Q: What chemical problem does this site on a Burkholderiaceae ATPase pose?

A: It mixes greasy side chains, including leucines and methionines, with arginines and aspartates. A binder has to cover the former while accommodating both kinds of charge.

Q: The target is MYRCFSPTGDGARTSVIQLSERRNYGKTACTARLARPAPEKYFDETPTLFLDFDWTLHIGRASMDEQQRISLNTGRRLFEFAPLLIKLLEPYPSVQLVLTTSWLMTLPVEEVVHLMPPELACRVVDTTRRVKPRLSYLLNGTDRTYVISYYATSKRLKHWLALDDAVFGGEQFGRTRGELAEHFLLLHPSRGLSDNSALQRIGGWLAEVHS

The starting 94-residue minibinder is MISFEDAKEKVAEELAKAGDLELAENAERQAVKHIVAYFLSLKKNGVEITKEQFDEYVKEFLKDIKISPYIKESILDHLEELKRDYFNGNDNYQ

A model of the two together, with the target as the first chain:
Amino acid sequence: MYRCFSPTGDGARTSVIQLSERRNYGKTACTARLARPAPEKYFDETPTLFLDFDWTLHIGRASMDEQQRISLNTGRRLFEFAPLLIKLLEPYPSVQLVLTTSWLMTLPVEEVVHLMPPELACRVVDTTRRVKPRLSYLLNGTDRTYVISYYATSKRLKHWLALDDAVFGGEQFGRTRGELAEHFLLLHPSRGLSDNSALQRIGGWLAEVHS
Amino acid sequence: MISFEDAKEKVAEELAKAGDLELAENAERQAVKHIVAYFLSLKKNGVEITKEQFDEYVKEFLKDIKISPYIKESILDHLEELKRDYFNGNDNYQ
């Protein structure tokens, strides 16, 4: 019988997640860059891909069993499409990755990066985990899109593209309606990055930002 | 009016899904929706609570819930935003 619960002063909860202290992953065969400090110039020109995992780099939804093994509900191979992205990125060593995967709600950043193919892992410079969506965006389901938009704007990124199956409502963000819409590649979950039109758009973006 | 027991049960049901790596984000979203709906139903029905009582309800919603510390911290951050909106009269959510 729980008659009532008197209010108790419970002290502030610390929300400290030390993601920024972990941006130097220290090992790489590729030319991935540490995030540059914000210079007096107003834009970071480093080409940036926001990268999701589920329904993007593979087909399926990841779950973890009691032995902490990760598998997809579809029985498909983890990161099945990573070679396609690796091939597209190979000519462009300056392109950096910022992770948006929901796996970061459960796993530390170091473990998530360690699970990735090395050719992608070495490009990872940050995640969006520390960006807190506004409650209204969480409630209406546009929180992923808000988080990416906020990160890109706050870091003053000039060249970025988001690869995600759930970036809904992109037309709402930016200073004017539709300003940021071309920065979002909304993937079809049944094909992810195996979709030829998605690969062509990424390739076109890569050529454009390096011209 | 939404009963606390019904809302708590729905929160627990949604957060039980958070062991799935991909579903964890939606599980948080749905849990927060149920908590928001509960507090707004109190206000709609003229039930006044103090900030301390708000905090006690939040602790009870999450009591005995087995979720990652990242999810728990994220939920608590959203509920601090709700708390500020609630007591400042800015809580008109769609």
């Amino acid at each position: 019988m729980y008659r009532c619960f008197s209010p108790t002063g419970d002290g502030a909860r610390t929300s400290v997640i030390q993601l920024s202290e972990r941006r130097n992953y220290g090992k790489t065969a590729c030319t991935a860059r540490l995030a540059r400090p914000a210079p007096e110039k107003y834009f970071d020109e480093t080409p940036t891909l926001f990268l999701d995992f589920d329904w993007t780099l593979h087909i399926g939804r990841a779950s973890m069993d009691e032995q902490q093994r990760i598998s997809l509900n579809t029985g498909r191979r983890l990161f099945e499409f990573a070679p396609l992205l690796i091939k597209l990125l190979e000519p462009y060593p300056s392109v950096q990755l910022v992770l948006t995967t929901s796996w970061l709600m459960t796993l530390p950043v170091e473990e998530v990066v360690h699970l990735m193919p090395p050719e992608l892992a070495c490009r990872v410079v940050d995640t969006t985990r520390r960006v807190k969506p506004r409650l209204s965006y969480l409630l209406n389901g546009t929180d992923r899109t808000y988080v990416i938009s906020y990160y890109a704007t706050s870091k003053r990124l000039k060249h970025w593209l988001a690869l995600d199956d759930a970036v809904f409502g992109g037309e709402q963000f930016g200073r004017t309606r539709g300003e940021l819409a071309e920065h979002f590649l909304l993937l079809h979950p049944s094909r992810g990055l195996s979709d030829n039109s998605a690969l062509q758009r990424i390739g076109g973006w890569l050529a454009e930002v390096h011209s | 009016m939404i009963s606390f027991e019904d809302a708590k049960e729905k929160v627990a049901e949604e957060l039980a899904k958070a062991g799935d790596l991909e579903l964890a984000e939606n599980a948080e979203r749905q849990a927060v929706k149920h908590i928001v709906a509960y507090f707004l139903s109190l206000k709609k029905n003229g039930v006044e609570i103090t900030k301390e009582q708000f905090d006690e309800y939040v602790k009870e919603f999450l009591k005995d819930i087995k979720i990652s510390p990242y999810i728990k911290e994220s939920i608590l951050d959203h509920l601090e935003e709700l708390k500020r909106d609630y007591f400042n009269g800015n809580d008109n959510y769609q």

Where does the evidence come from?

A: All structures and binding outcomes here are computed predictions, not measurements.

Q: Binder Ala18, in helix 1, grazes target Thr106, and loop residue Glu22 meets target Asp54, Arg61 and Ala62. Does Ala18Val + Glu22Ile weaken or strengthen binding?

A: It weakens predicted binding. Val18 makes no steady contact, and Ile22 rests on target Ala62 and Ser63 without the backbone hydrogen bond to Ala62. Neighbouring contacts go too, suggesting a disturbed loop, though either change could be responsible.

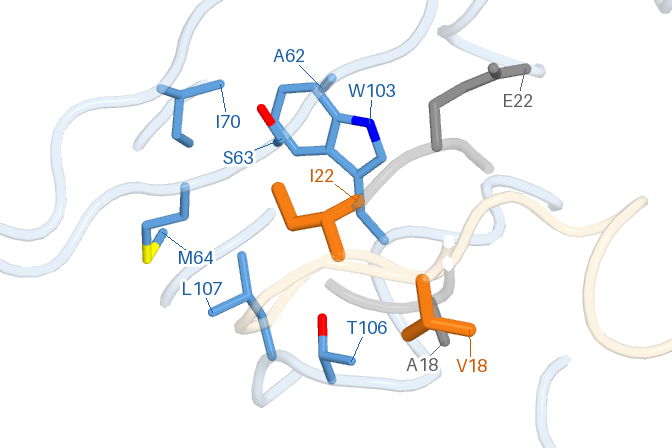
Glu22Ile and Ala18Val near target Ala62, Ser63 and Thr106, with the old binder overlaid on the new pose; old side chains are gray, new ones orange and target residues blue. Dashes in these pictures mark polar contacts in a single prediction; the description keeps to bonds found in a majority of the models.

Q: Binder loop residue Tyr93 lies against target Leu135 and Leu139. With Tyr93Trp, would binding get stronger?

A: No, it is predicted to weaken. Trp93 only brushes Leu139, so the larger ring probably fits this leucine pair poorly.

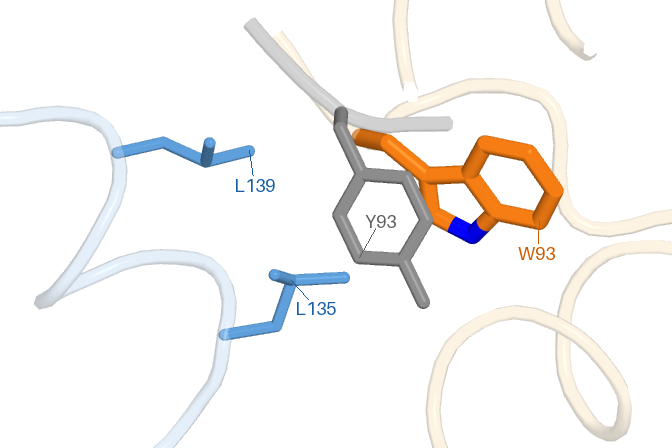
Tyr93Trp with target Leu135 and Leu139.

Q: Binder Glu22 sits near the like charge of target Asp54, and Asp77, in helix 4, touches target Lys132. How would Glu22Leu + Asp77Ala compare with the running best?

A: Predicted affinity is comparable. Leu22 touches target Arg61 and Asn73 and keeps the backbone bond to Ala62, while Ala77 loses contact. Neither acid seems essential, though their effects might cancel.

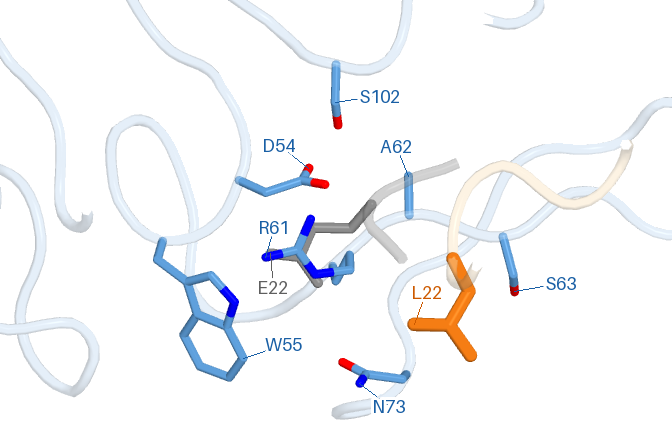
Glu22Leu with target Asp54, Arg61, Ala62 and Asn73.

Q: Binder Glu73, in helix 4, has no steady target contact. What does Glu73Lys do?

A: It leaves predicted binding essentially unchanged. Lys73 also stays off the target, which likely explains why reversing the charge matters little.

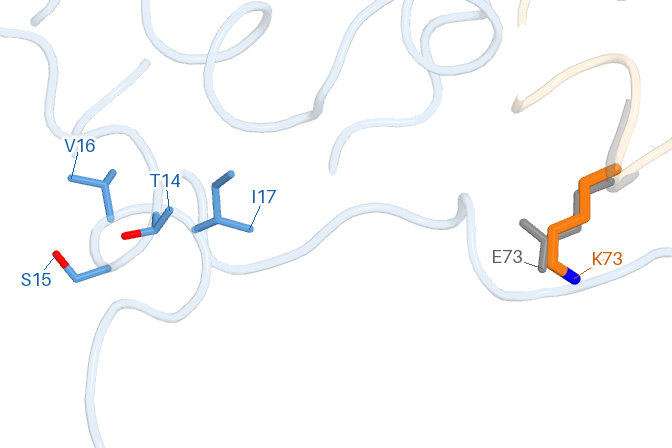
Glu73Lys with target Thr14, Ser15, Val16 and Ile17.

Q: Binder Leu23, in helix 2, touches target Arg61, and His78, in helix 4, meets target Pro133, Leu135 and Leu138. Does Leu23Tyr + His78Trp weaken or strengthen binding?

A: It greatly weakens predicted binding. Both rings keep the old partners, and Trp78 adds target Arg134, so the contacts don't explain the drop. Excess bulk at either position is one possibility.

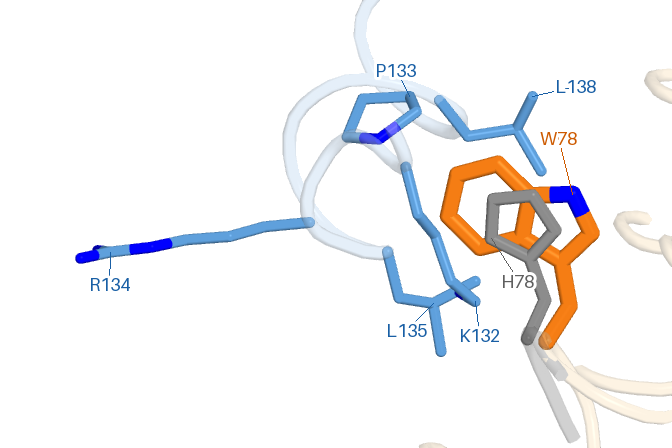
His78Trp with target Pro133, Arg134, Leu135 and Leu138.

Q: Binder Val36, in helix 2, covers target Leu135 and Leu139, while Glu56, in helix 3, has no steady contact. Would Val36Gln + Glu56Lys bind more strongly?

A: No, weaker binding is expected. Gln36 hardly reaches Leu139, and Lys56 stays off the target. Losing nonpolar cover over the leucines is the likelier cause, though it is not isolated.

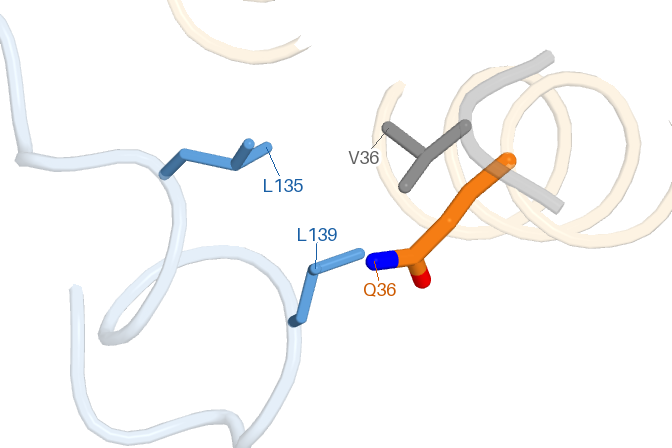
Val36Gln with target Leu135 and Leu139.

Q: Binder loop residue Leu21 nestles among target Ala62, Ile70, Trp103, Thr106 and Leu107, with hydrogen bonds involving Ala62 and Ser102. Imagine a mutant differing only by Leu21Glu. How would its affinity compare?

A: It is predicted to be lower. The pose shifts, leaving Glu21 with just a backbone bond to target Met64. The greasy pocket probably cannot repay the cost of burying a charge.

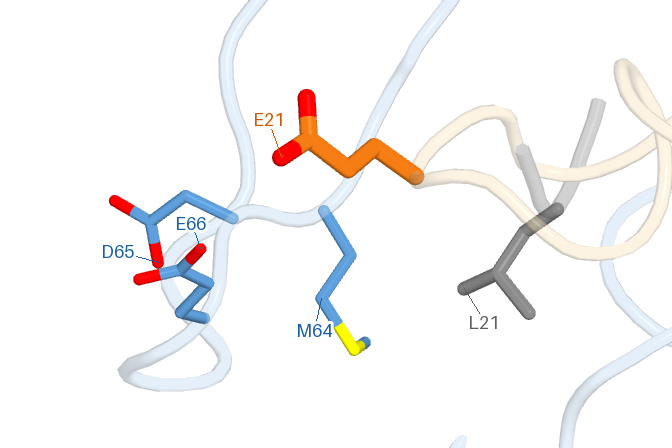
Leu21Glu with target Met64, Asp65 and Glu66, the old binder overlaid on the new pose.

Q: Binder Ala24, in helix 2, touches target Met105. Glu81, in helix 4, lies against target Arg134 and Leu135, hydrogen bonding to the latter's backbone. Explain what Ala24Trp + Glu81Leu does.

A: It severely impairs predicted binding, and the model cannot place the binder reliably. Tryptophan may crowd Met105, and leucine's side chain cannot hydrogen bond, but both explanations are conjecture.

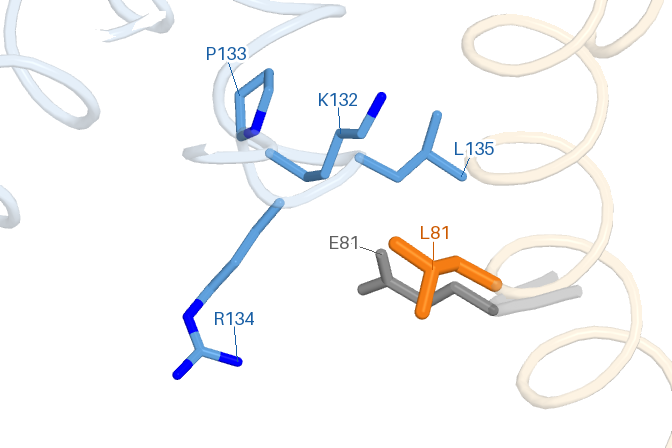
Glu81Leu with target Lys132, Pro133, Arg134 and Leu135.

Q: Binder Lys72, in helix 4, has no regular partner on the target. Does Lys72Ser weaken or strengthen binding?

A: Neither; predicted binding is steady. Ser72 lacks a partner too, so this position probably contributes little.

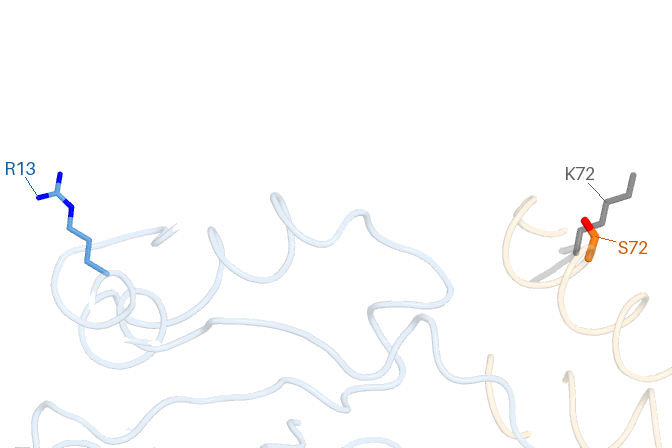
Lys72Ser with target Arg13.

Q: Nearby, binder Tyr70 touches target Met105, Thr106, Pro108 and Arg129. If the binder carried Tyr70Phe + Lys72Met, would binding get stronger?

A: No, the prediction stays about the same. Phe70 keeps Met105 and Arg129, and Met72 makes no steady contact. The ring seems sufficient without its hydroxyl.

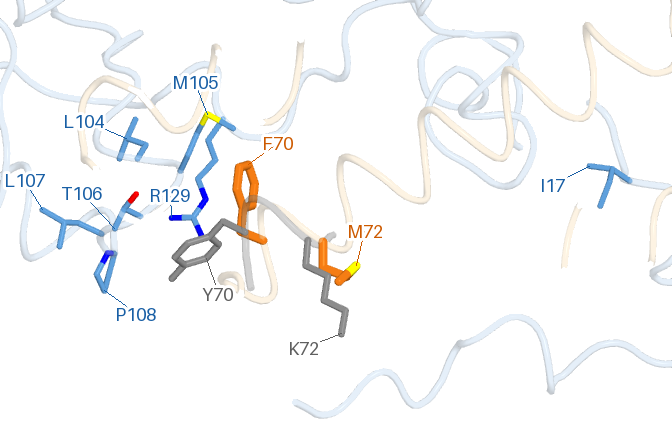
Tyr70Phe and Lys72Met with target Met105, Thr106, Pro108 and Arg129.

Q: Binder His78 faces target Pro133, Leu135 and Leu138. How would His78Leu alone compare with the running best?

A: Predicted affinity is higher, and this mutant replaces the starting design as the running best. Leu78 keeps those partners and adds target Arg134, which now forms a salt bridge with binder Glu81. Leucine plausibly matches this greasy patch better than polar histidine, without tryptophan's bulk.

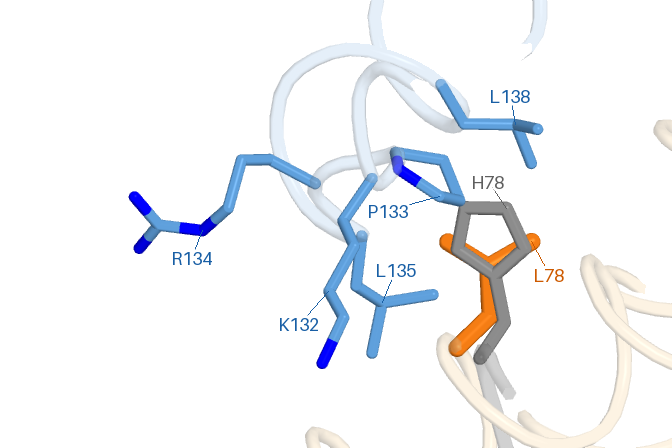
His78Leu with target Pro133, Arg134, Leu135 and Leu138.

Q: Binder Asn26, in helix 2, makes no steady target contact. What does Asn26Asp do?

A: Predicted binding is about unchanged. Asp26 stays clear of the target, so its charge presumably goes unfelt.

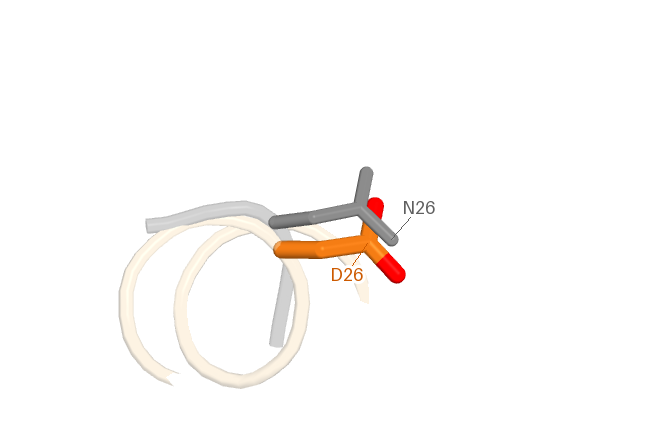
Asn26Asp, with no target residue close enough to draw.

Q: Binder Lys33, in helix 2, rests on target Leu139. Does Lys33Arg weaken or strengthen binding?

A: Neither, in the prediction. Arg33 keeps that contact and adds a hydrogen bond to Leu139's backbone, perhaps worth little because water competes for it.

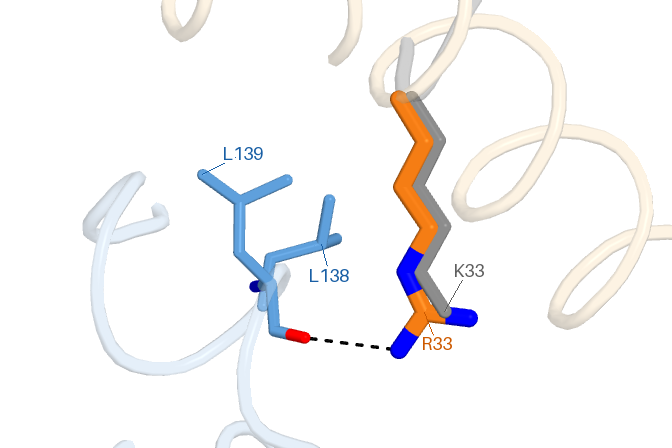
Lys33Arg with target Leu138 and Leu139.

Q: Binder Glu22 now touches target Arg61 and bonds backbone to backbone with Ala62. Would Glu22His bind more strongly?

A: No, binding is expected to stay about level. His22 keeps both interactions and hydrogen bonds to target Asp54. The backbone bond may matter more than the side chain here.

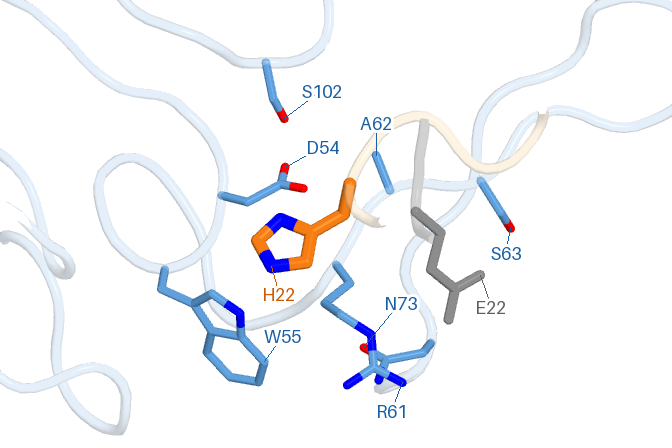
Glu22His with target Asp54, Arg61 and Ala62.

Q: Binder Ser74, in helix 4, just skims target Pro133. How would the affinity of Ser74Tyr compare?

A: It is modelled as roughly unchanged. Tyr74 reaches target Met105, Pro133 and Leu138, but binder Glu25 leaves Met105 and Tyr70 leaves target Thr106. The gains and losses may offset each other.

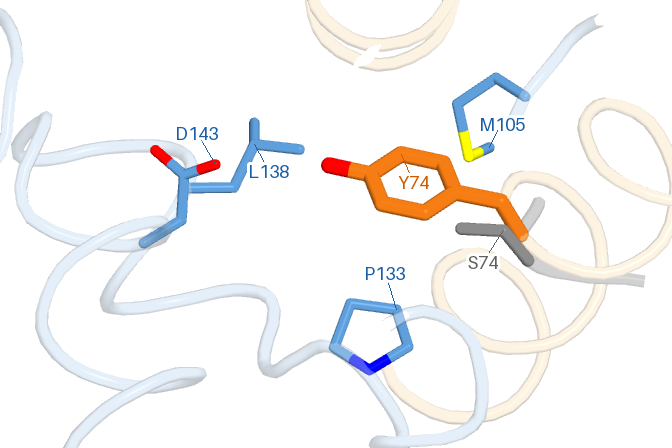
Ser74Tyr with target Met105, Pro133, Leu138 and Asp143.

Q: Binder loop residue Asp20 touches target Ser63, while Glu81 pairs with target Arg134 and bonds to Leu135's backbone. Explain what Asp20Asn + Glu81Ile does.

A: It impairs predicted binding. Asn20 still touches Ser63, but Ile81 merely rests on Leu135, and binder Leu78 loses Arg134. The missing salt bridge and hydrogen bond are the likelier cause, though Asn20 may contribute.

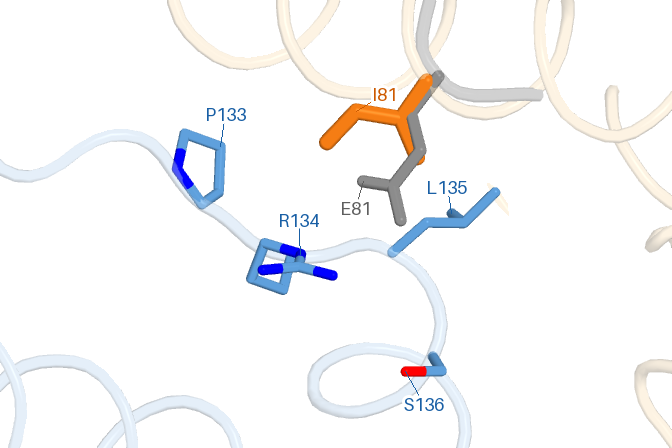
Glu81Ile with target Pro133, Arg134, Leu135 and Ser136.

Q: Binder Glu22 meets target Arg61 and Ala62, and Glu28, in helix 2, lies on target Met105. Does Glu22Ala + Glu28Arg weaken or strengthen binding?

A: It strengthens predicted binding, and both changes join Leu78 in the running best. Ala22 keeps the backbone bond and sits against Arg61 and Ala62, while Arg28 stays on Met105. Binder Asp77 gains a salt bridge to target Lys132, and Tyr70 a hydrogen bond to target Arg129's backbone. The binder may seat better overall, but neither change can take sole credit.

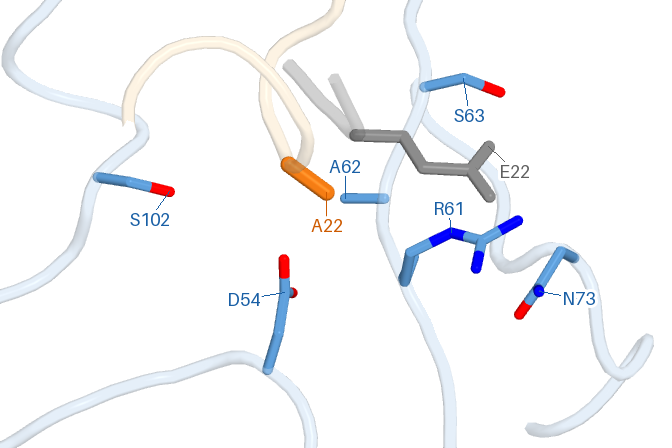
Glu22Ala with target Asp54, Arg61, Ala62 and Ser63.

Q: Binder Arg28 lies on target Met105, and Val36 on target Leu139. With Arg28Met + Val36Glu, would binding get stronger?

A: No, it is predicted to weaken sharply. Met28 keeps its contact, but Glu36 scarcely reaches Leu139, and binder Tyr93 loses that leucine. As with Gln36, a polar group probably suits this spot poorly, although losing Arg28 may also count.

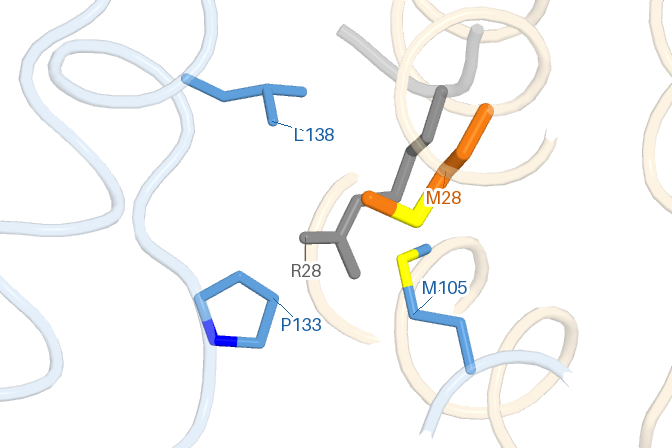
Arg28Met with target Met105, Pro133 and Leu138.

Q: Which design is best overall?

A: The one carrying Glu22Ala + Glu28Arg + His78Leu. It has a confidently modelled interface and is predicted to bind far better than the start: MISFEDAKEKVAEELAKAGDLALAENARRQAVKHIVAYFLSLKKNGVEITKEQFDEYVKEFLKDIKISPYIKESILDLLEELKRDYFNGNDNYQ

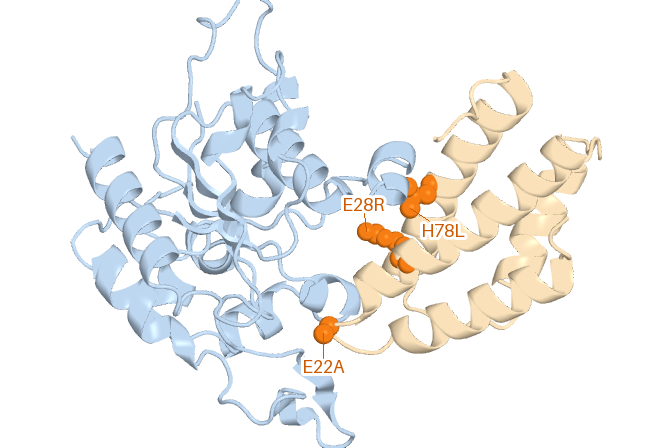
The final complex, with the target pale blue, the binder pale orange and side chains that differ from the start as orange spheres.

Q: What does this target want from a binder?

A: The predictions favor well-fitted nonpolar side chains: binder Leu21 in the pocket by target Trp103, Leu78 against target Pro133, Leu135 and Leu138, and Val36 and Tyr93 by target Leu139. Target Met105 is covered by several binder residues, including Ala24 and an aromatic ring at 70.

They also favor keeping binder Glu81 against target Arg134 and Leu135, and the backbone bond from position 22 to target Ala62, with Ala22 and Arg28 supported as a pair. Binder Glu25 and Arg29 form salt bridges to target Arg144 and Asp143, though neither is tested.

The predictions argue against an acid at binder position 21 and tryptophan at 93. Less certainly, since these come from paired changes, they discourage polar residues at 36, greasy ones at 81, and large rings at 23, 24 or 78. Extra contacts alone do not guarantee a predicted gain.